# Designing a minibinder against a Rhodanobacteraceae four helix bundle protein

The target is a four helix bundle protein from Rhodanobacteraceae.

Target sequence: MTFHLPPAVRLAETLARDIEQAVSKFHRAHRYTFGADLRADMWAVLTTANRAARKPSERAALLTRLVDQVDDLKQRLRLGQSLRQFNSFGQFEALMRSAINLGQQIGGWHRQHHPKGQDGRSHAAGQRAMTLSTRDTSMVEVNQ

Starting binder sequence: SEEFKKLYERLMNAVKLYEKDPDKFLKEVDKALKDFGLNDVERMLLIGGLKAMVENGVSLDEIEEAAKKIYQLIKDNYQ

The predicted pose of the binder on its target:
Amino acid sequence: MTFHLPPAVRLAETLARDIEQAVSKFHRAHRYTFGADLRADMWAVLTTANRAARKPSERAALLTRLVDQVDDLKQRLRLGQSLRQFNSFGQFEALMRSAINLGQQIGGWHRQHHPKGQDGRSHAAGQRAMTLSTRDTSMVEVNQ
Amino acid sequence: SEEFKKLYERLMNAVKLYEKDPDKFLKEVDKALKDFGLNDVERMLLIGGLKAMVENGVSLDEIEEAAKKIYQLIKDNYQ
């Protein structure tokens, strides 16, 4: 009996329901194919968020992975829009906004467990070169 | 563990229902997942995927592989 989910877990559950509803309305052949990919990306986000909530000793690593998984989900949503899978641009936009909000909540949750002075800077070989030049936004580009 | 072994057996028994009663197949998978401890949202995603496969008339081999993938996903996440 759990009365209080972390905000990121609650957002992940809401997004999962919205994605399932969207996929259930895809054309039939796409529900099994592209829809399966979108469900799988959402499953990964949901289960990693749930694990981060229940495993304090692994939480920082799980939240780092979760950031990457939400980025993968956003890319999948963009592909779905380009393939015209969603009922409307508004449907796509609502799902994307929800995924962006989730990413922001995960970032806030992650900062609670990595106080300032710690490292997002481990991505930042370019940050050592920063006394020479700066490219802090490049850290977001590491999802490969 | 005994909980994972029971889950696997229930999933494979449910697969046996697919060709003659696909609705019962889906219900038995959902019940196995619920009894194992997955919440409503987790079950909705996994069942939604299987339901899409049922709607497309995929082969029994594909259903069996999907059930095995579901088992592995749960095993990886529930440690």
């Amino acid at each position: 009996m759990t009365f209080h989910l972390p905000p990121a877990v609650r957002l992940a559950e809401t997004l999962a329901r919205d994605i399932e509803q969207a996929v259930s309305k895809f054309h039939r052949a796409h529900r099994y194919t592209f829809g399966a990919d979108l469900r799988a990306d959402m499953w990964a986000v949901l289960t990693t968020a749930n694990r981060a909530a229940r495993k304090p000793s692994e939480r920082a690593a799980l939240l780092t992975r979760l950031v990457d998984q939400v980025d993968d989900l956003k890319q999948r949503l963009r592909l779905g829009q380009s393939l015209r899978q969603f009922n409307s641009f508004g449907q796509f936009e609502a799902l994307m906004r929800s995924a962006i909000n989730l990413g922001q909540q995960i970032g806030g949750w992650h900062r609670q467990h990595h106080p300032k002075g710690q490292d997002g800077r481990s991505h930042a070989a370019g940050q050592r070169a920063m006394t020479l030049s700066t490219r802090d936004t490049s850290m977001v580009e590491v999802n490969q | 563990s005994e909980e994972f072994k029971k889950l696997y057996e229930r999933l494979m028994n449910a697969v046996k229902l697919y060709e003659k009663d696909p609705d019962k197949f889906l219900k038995e998978v959902d019940k196995a997942l619920k009894d194992f401890g997955l919440n409503d949202v987790e079950r909705m995603l996994l069942i939604g995927g299987l339901k899409a496969m049922v709607e497309n008339g995929v082969s029994l081999d594909e259903i069996e592989e999907a059930a095995k993938k579901i088992y592995q996903l749960i095993k990886d996440n529930y440690q």

All structures and binding outcomes described here are computed predictions, not measurements.

## The surface around the target's Trp43

The first variant puts phenylalanine in place of the binder's Tyr78, and the predicted outlook for binding is positive. In helix 4, the tyrosine only grazes the target's Arg54, whereas phenylalanine rests against the target's Trp43 and Arg51. Losing the hydroxyl probably lets the ring settle on a less polar surface. Phe78 is carried forward.

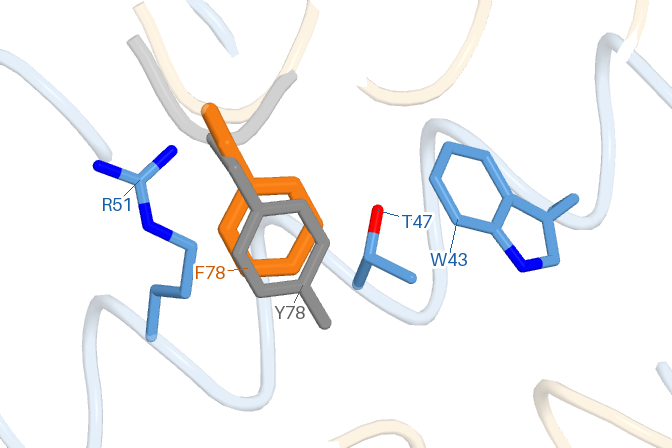
Phenylalanine (new, orange) in place of Tyr78 (old, gray) near the target's Trp43, Thr47 and Arg51 (blue), with the old binder laid onto the new pose. Here and below, any dashes link polar atoms that lie close in one sampled model; a bond that most other predictions lack is treated as absent in the text.

Introduced into the best design so far, phenylalanine in place of Leu45 produces a large loss in predicted binding. Leu45, in helix 3, lies against the target's Met42 and Trp43. With phenylalanine, no reliable bound arrangement emerges, perhaps because the rigid ring cannot fit the leucine's space.

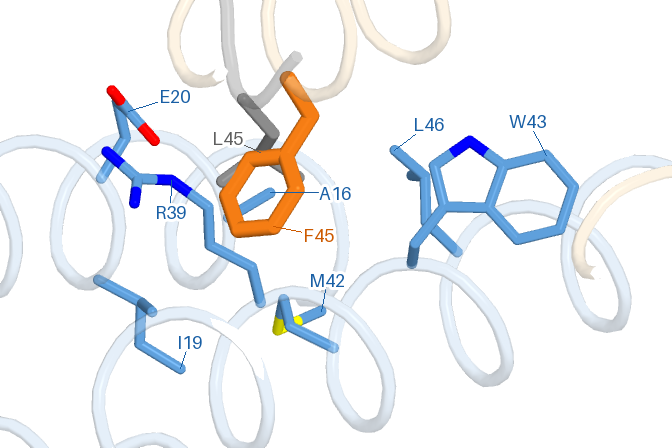
Phenylalanine in place of Leu45, among the target's Ala16, Glu20, Arg39, Met42 and Trp43.

In the model, serine in place of Asn39 with histidine in place of Leu46 appears to compromise binding. Loop residue 39 gives up only faint contact with the target's Glu13 and Asn50. Histidine still meets the target's Trp43, but may be too polar a partner, although the two effects cannot be separated.

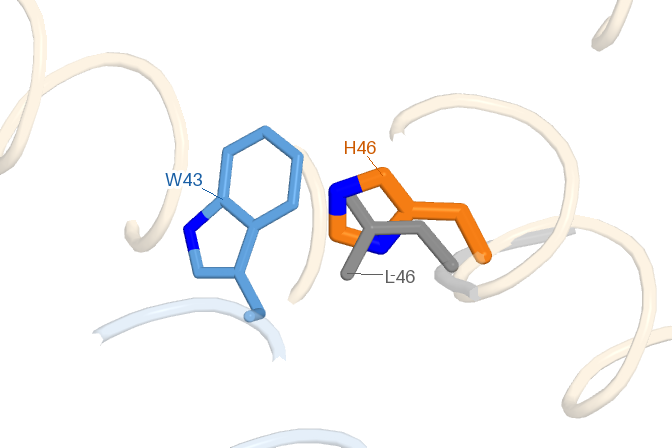
Histidine in place of the binder's Leu46, beside the target's Trp43.

With isoleucine in place of Glu42 and tyrosine in place of Phe78, the binder is expected to bind more loosely. Glu42, in helix 3, lies along the target's Leu46 and Thr47 and hydrogen bonds to its Asn50. Isoleucine touches the target's Trp43 and Leu46 but cannot make that bond. Tyr78 also undoes the earlier gain, so the isoleucine's share is uncertain.

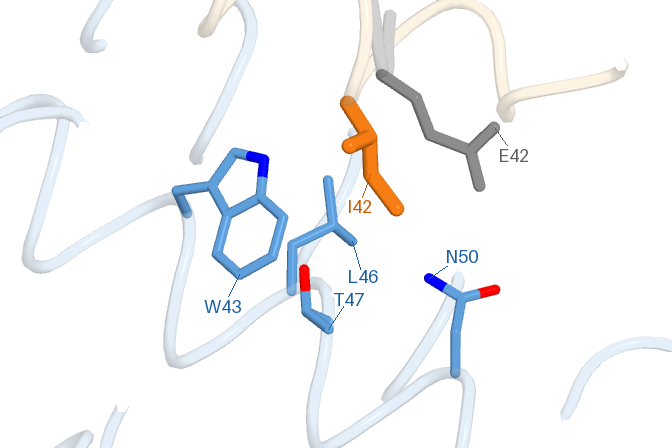
Isoleucine in place of Glu42 near the target's Trp43, Leu46, Thr47 and Asn50, with the old binder laid onto the new pose.

## Along helix 3

Modelling alanine in place of Leu46 with valine in place of Ala52 suggests much poorer binding. Alanine hardly reaches the target's Trp43, which leucine covered. Valine keeps contact with the target's Arg31 and adds Tyr32, but the binder's Val58 loses its hold on that tyrosine. Lost hydrophobic cover and crowding could both contribute.

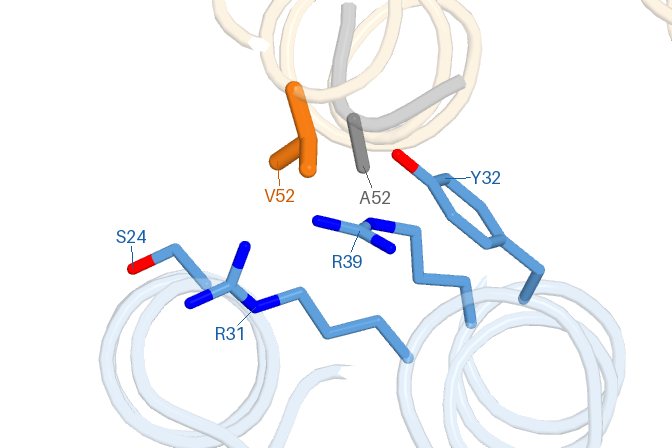
Valine in place of Ala52, near the target's Arg31 and Tyr32.

Against the best design so far, tyrosine in place of Gly48 is predicted to tie. The glycine's backbone hydrogen bond to the target's Arg39 gives way to ring contact with the target's Glu20. This looks like an even trade, and glycine stays.

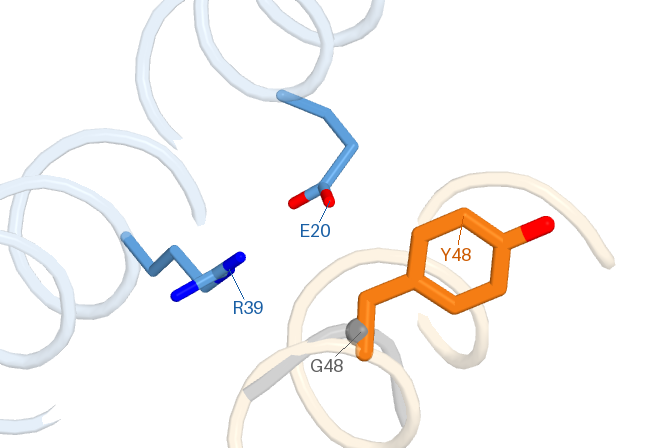
Tyrosine in place of Gly48, with the target's Glu20 and Arg39.

For lysine in place of Gly49, the predicted outlook is negative. Glycine sits just within reach of the target's Tyr32 and Arg39, and lysine only brushes Arg39. A long, positive side chain beside an arginine plausibly costs something while offering little in return.

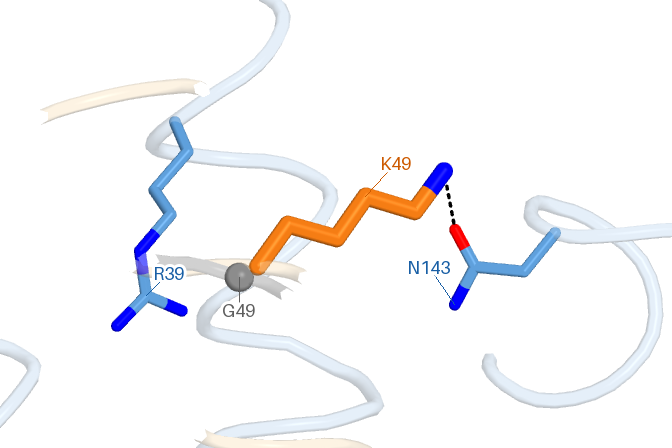
Lysine in place of Gly49, with the target's Arg39 and Asn143.

## Helix 4 and its neighbours at the interface

Leucine in place of Asn77 produces no net change in predicted binding. The asparagine touches the target's Trp43 and Ala44 and hydrogen bonds to its Gln69, with backbone bonds to its Arg51 and Arg65. Leucine lies against the target's Trp43 and Thr47 instead. Nonpolar contact may offset the lost bonds, and Asn77 stays.

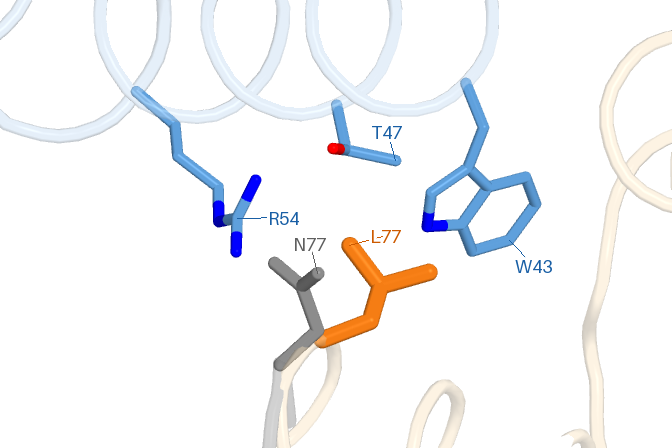
Leucine in place of Asn77 near the target's Trp43, Thr47 and Arg54, with the old binder laid onto the new pose.

In the prediction, threonine in place of Glu42 with lysine in place of Ile74 appears to compromise binding severely. The model cannot place this binder with confidence. Threonine is probably too short to reach the target's Asn50, and lysine puts a charge where isoleucine met the target's Trp43. Either could be responsible.

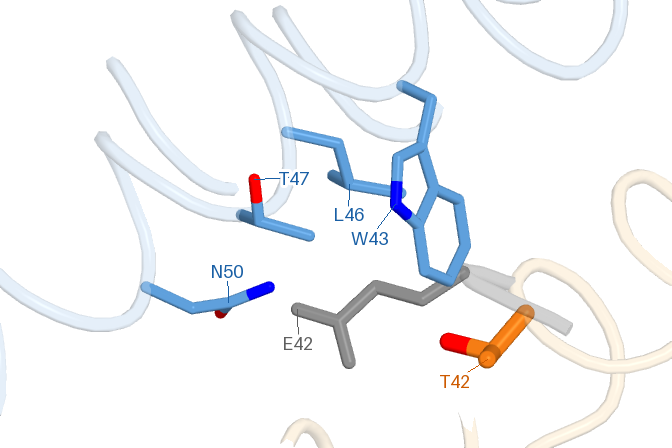
Threonine in place of Glu42, with the target's Trp43, Leu46, Thr47 and Asn50.

With alanine in place of Leu38 and phenylalanine in place of Leu73, the binder is expected to bind more loosely. Both leucines touch the target's Trp43. Alanine in the loop loses that contact, while phenylalanine in helix 4 keeps it but loses the target's Ala40. Thinner packing around the tryptophan is a reasonable explanation.

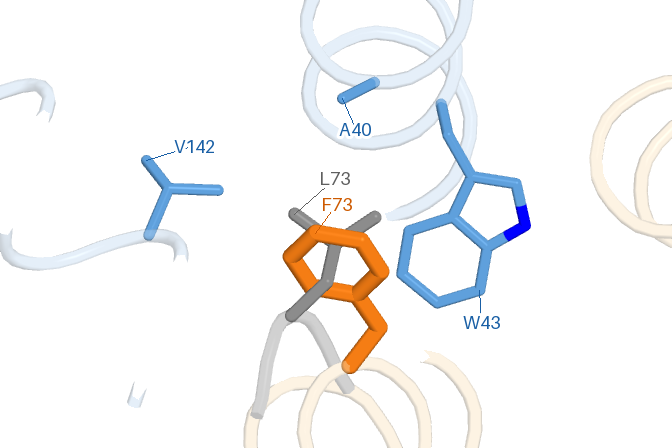
Phenylalanine in place of Leu73, near the target's Ala40 and Trp43.

Modelling tryptophan in place of Ile74 suggests unchanged binding. Isoleucine touches the target's Trp43, whereas the new ring finds no lasting partner on the target. This contact seems dispensable, or is offset by small shifts elsewhere. Ile74 stays.

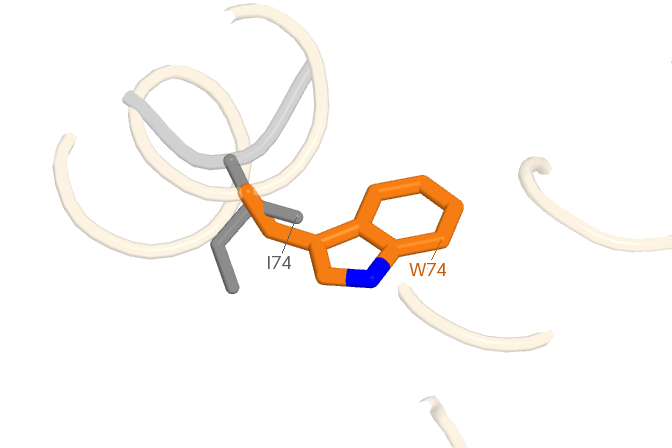
Tryptophan in place of Ile74, with the old binder laid onto the new pose and no target residue close enough to draw.

## From the target's Met42 to its Arg31

Against the best design so far, tryptophan in place of Leu45 with methionine in place of Phe78 is predicted to lose by a wide margin. No dependable complex emerges, so there are no new contacts to read. Tryptophan is even bulkier than the phenylalanine tried beside the target's Met42 and Trp43, which makes it the likelier cause.

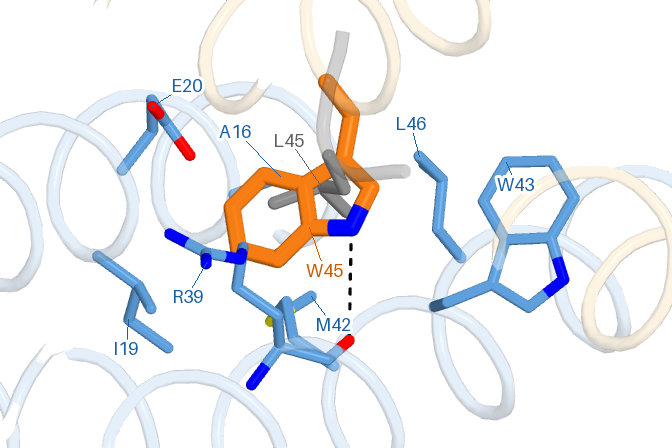
Tryptophan in place of Leu45, among the target's Ala16, Glu20, Arg39, Met42 and Trp43.

For valine in place of Leu45 with aspartate in place of Gly48, the predicted outlook is strongly negative. The shorter valine touches the target's Arg39 and Trp43 but no longer its Met42. Aspartate brings a negative charge close to the target's Glu20. Both an underfilled site and charge repulsion are plausible causes.

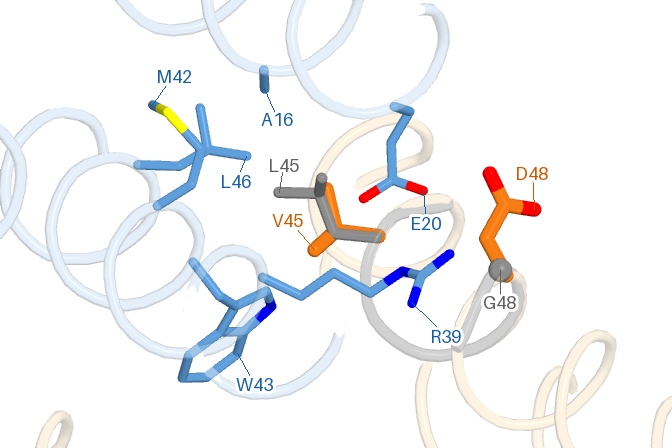
Valine in place of Leu45 and aspartate in place of Gly48, with the target's Glu20, Arg39, Met42 and Trp43.

Introduced together, phenylalanine in place of Leu46 and aspartate in place of Asn56 produce a gain in predicted binding. Phenylalanine keeps the contact with the target's Trp43 and offers it a broader nonpolar face. Asn56, in helix 3, hydrogen bonds to the target's Arg28 and lies against Arg28 and Tyr32. Aspartate keeps that packing and forms a salt bridge to the target's Arg31 and a hydrogen bond to its Tyr32.

A negative charge should suit this arginine-rich patch, but neither substitution is tested alone. Both are carried forward.

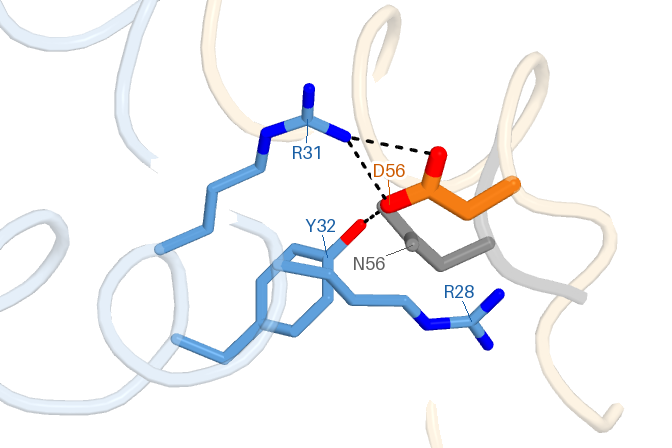
Aspartate in place of Asn56, with the target's Arg28, Arg31 and Tyr32.

## Around the target's Thr47 and Met42

In the model, threonine in place of Asn39 with leucine in place of Phe78 appears to boost binding. Threonine only skims the target's Asn50, and leucine touches the same target residues as phenylalanine now does: Trp43, Thr47 and Arg51. The contacts do not explain the gain. Both substitutions are carried forward.

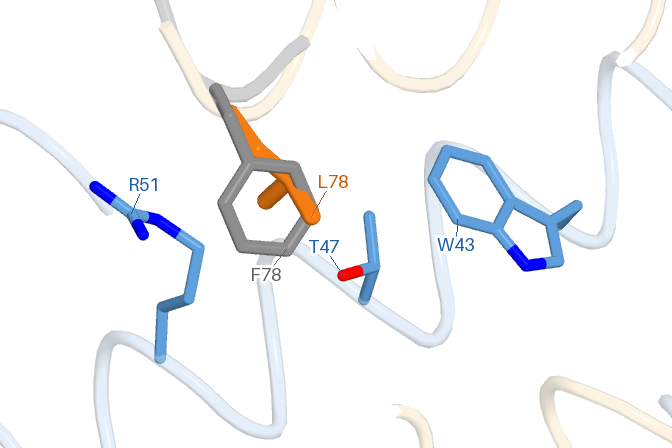
Leucine in place of Phe78, with the target's Trp43, Thr47 and Arg51.

With phenylalanine in place of Leu45, now in this updated background, the binder is expected to bind far more loosely. The ring keeps leucine's contacts with the target's Ala16, Met42 and Trp43 and also reaches its Glu20 and Arg39. Touching more residues need not mean fitting better: the ring probably crowds the site and presses on charged neighbours.

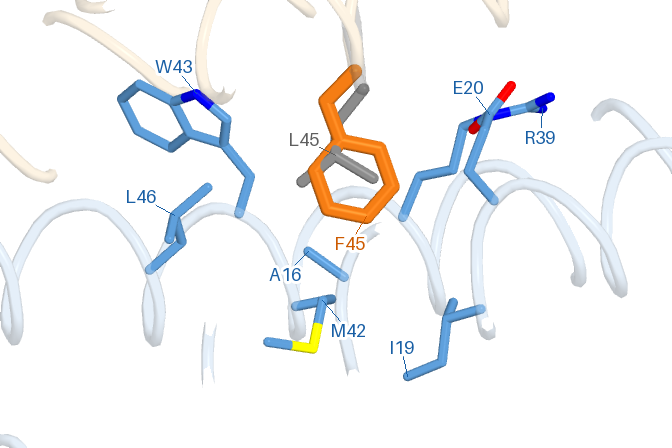
Phenylalanine in place of Leu45, surrounded by the target's Ala16, Glu20, Arg39, Met42 and Trp43.

## The edges of the interface

Modelling phenylalanine in place of Leu38 with glutamate in place of Val41 suggests unchanged binding. Phenylalanine preserves contact with the target's Trp43. Valine, in helix 3, touches the target's Glu13 and Leu46. Glutamate loses the latter and gains a salt bridge to the target's Arg17, but sits near the like charge of Glu13. These effects may cancel, and neither substitution is kept.

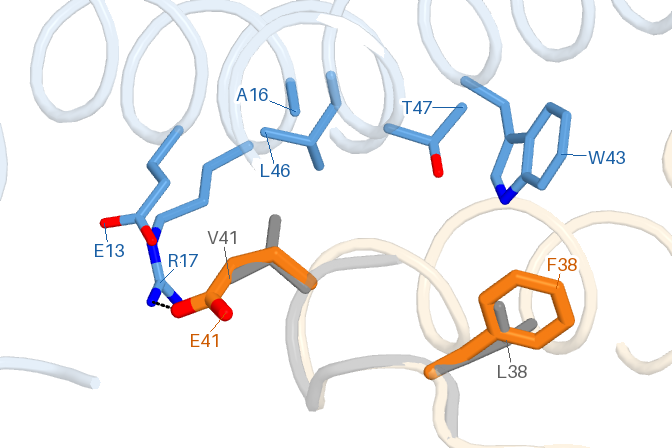
Glutamate in place of Val41 and phenylalanine in place of Leu38, with the target's Glu13, Arg17, Trp43 and Leu46.

Against the best design so far, glutamine in place of the binder's Glu65 is predicted to tie. Neither side chain at this helix 4 position makes lasting contact with the target, so removing the charge presumably matters little. Glu65 stays.

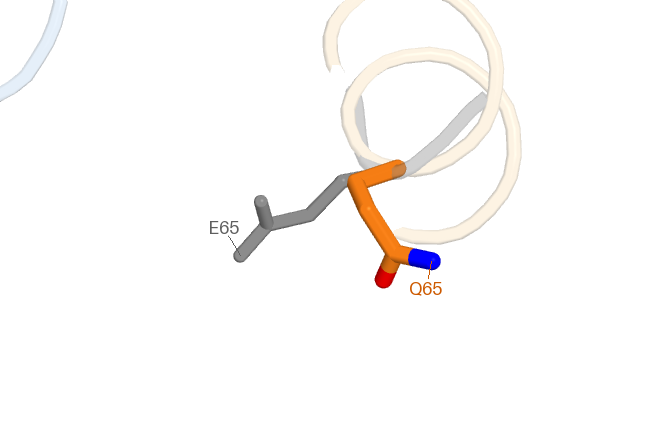
Glutamine in place of Glu65, with no target residue close enough to draw.

For isoleucine in place of Val41 with aspartate in place of Glu42, the predicted outlook is strongly negative. Isoleucine keeps valine's contacts and adds the target's Arg17. Aspartate touches and hydrogen bonds to the target's Trp43, but loses glutamate's packing on the target's Leu46 and Thr47 and its bonds to Thr47 and Asn50. The binder's Leu38 also leaves Trp43. Since the charge is unchanged, shorter reach is a likely cause, though the isoleucine may contribute.

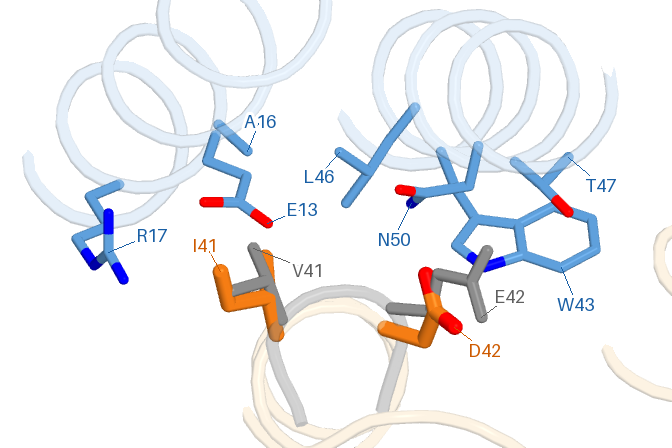
Aspartate in place of Glu42 and isoleucine in place of Val41, with the target's Arg17, Trp43, Leu46, Thr47 and Asn50.

## What the target wants from a binder

The best design overall carries Thr39, Phe46, Asp56 and Leu78. It is predicted to bind far better than the starting design, with a confidently modelled interface.

Final binder sequence: SEEFKKLYERLMNAVKLYEKDPDKFLKEVDKALKDFGLTDVERMLFIGGLKAMVEDGVSLDEIEEAAKKIYQLIKDNLQ

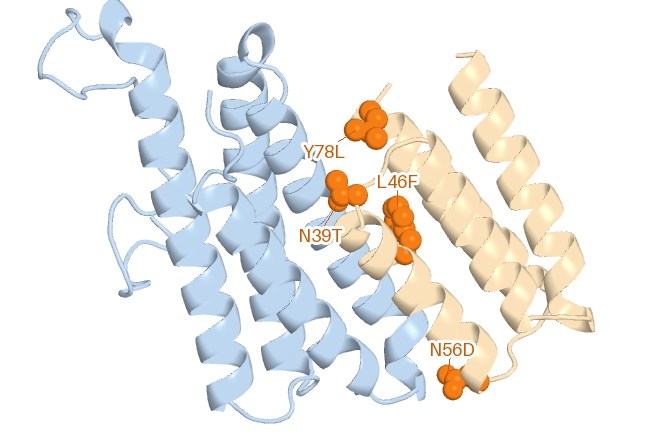
The final complex, with the target pale blue, the binder pale orange and the side chains that differ from the start as orange spheres.

The predictions favor nonpolar cover for the target's Trp43, supplied by the binder's Leu38, Leu45, Phe46, Leu73, Ile74 and Leu78. Position 45 appears the most exacting, with leucine fitting against the target's Ala16, Met42 and Trp43. Positions 46 and 78 favor sizeable nonpolar side chains.

Around this core, the predictions favor the binder's Glu42, long enough to hydrogen bond to the target's Thr47 and Asn50. They also favor its Asp56 beside the target's Arg28, Arg31 and Tyr32, with the binder's Met53 and Val58 against that tyrosine. Support for positions 42, 46 and 56 comes only from paired substitutions.

The clearest things to avoid in the binder are phenylalanine at 45, lysine at 49 and a return to tyrosine at 78. Paired variants also argue against tryptophan or valine at 45, shorter side chains at 42, alanine at 38 or 46, histidine at 46, and a negative charge at 48 beside the target's Glu20.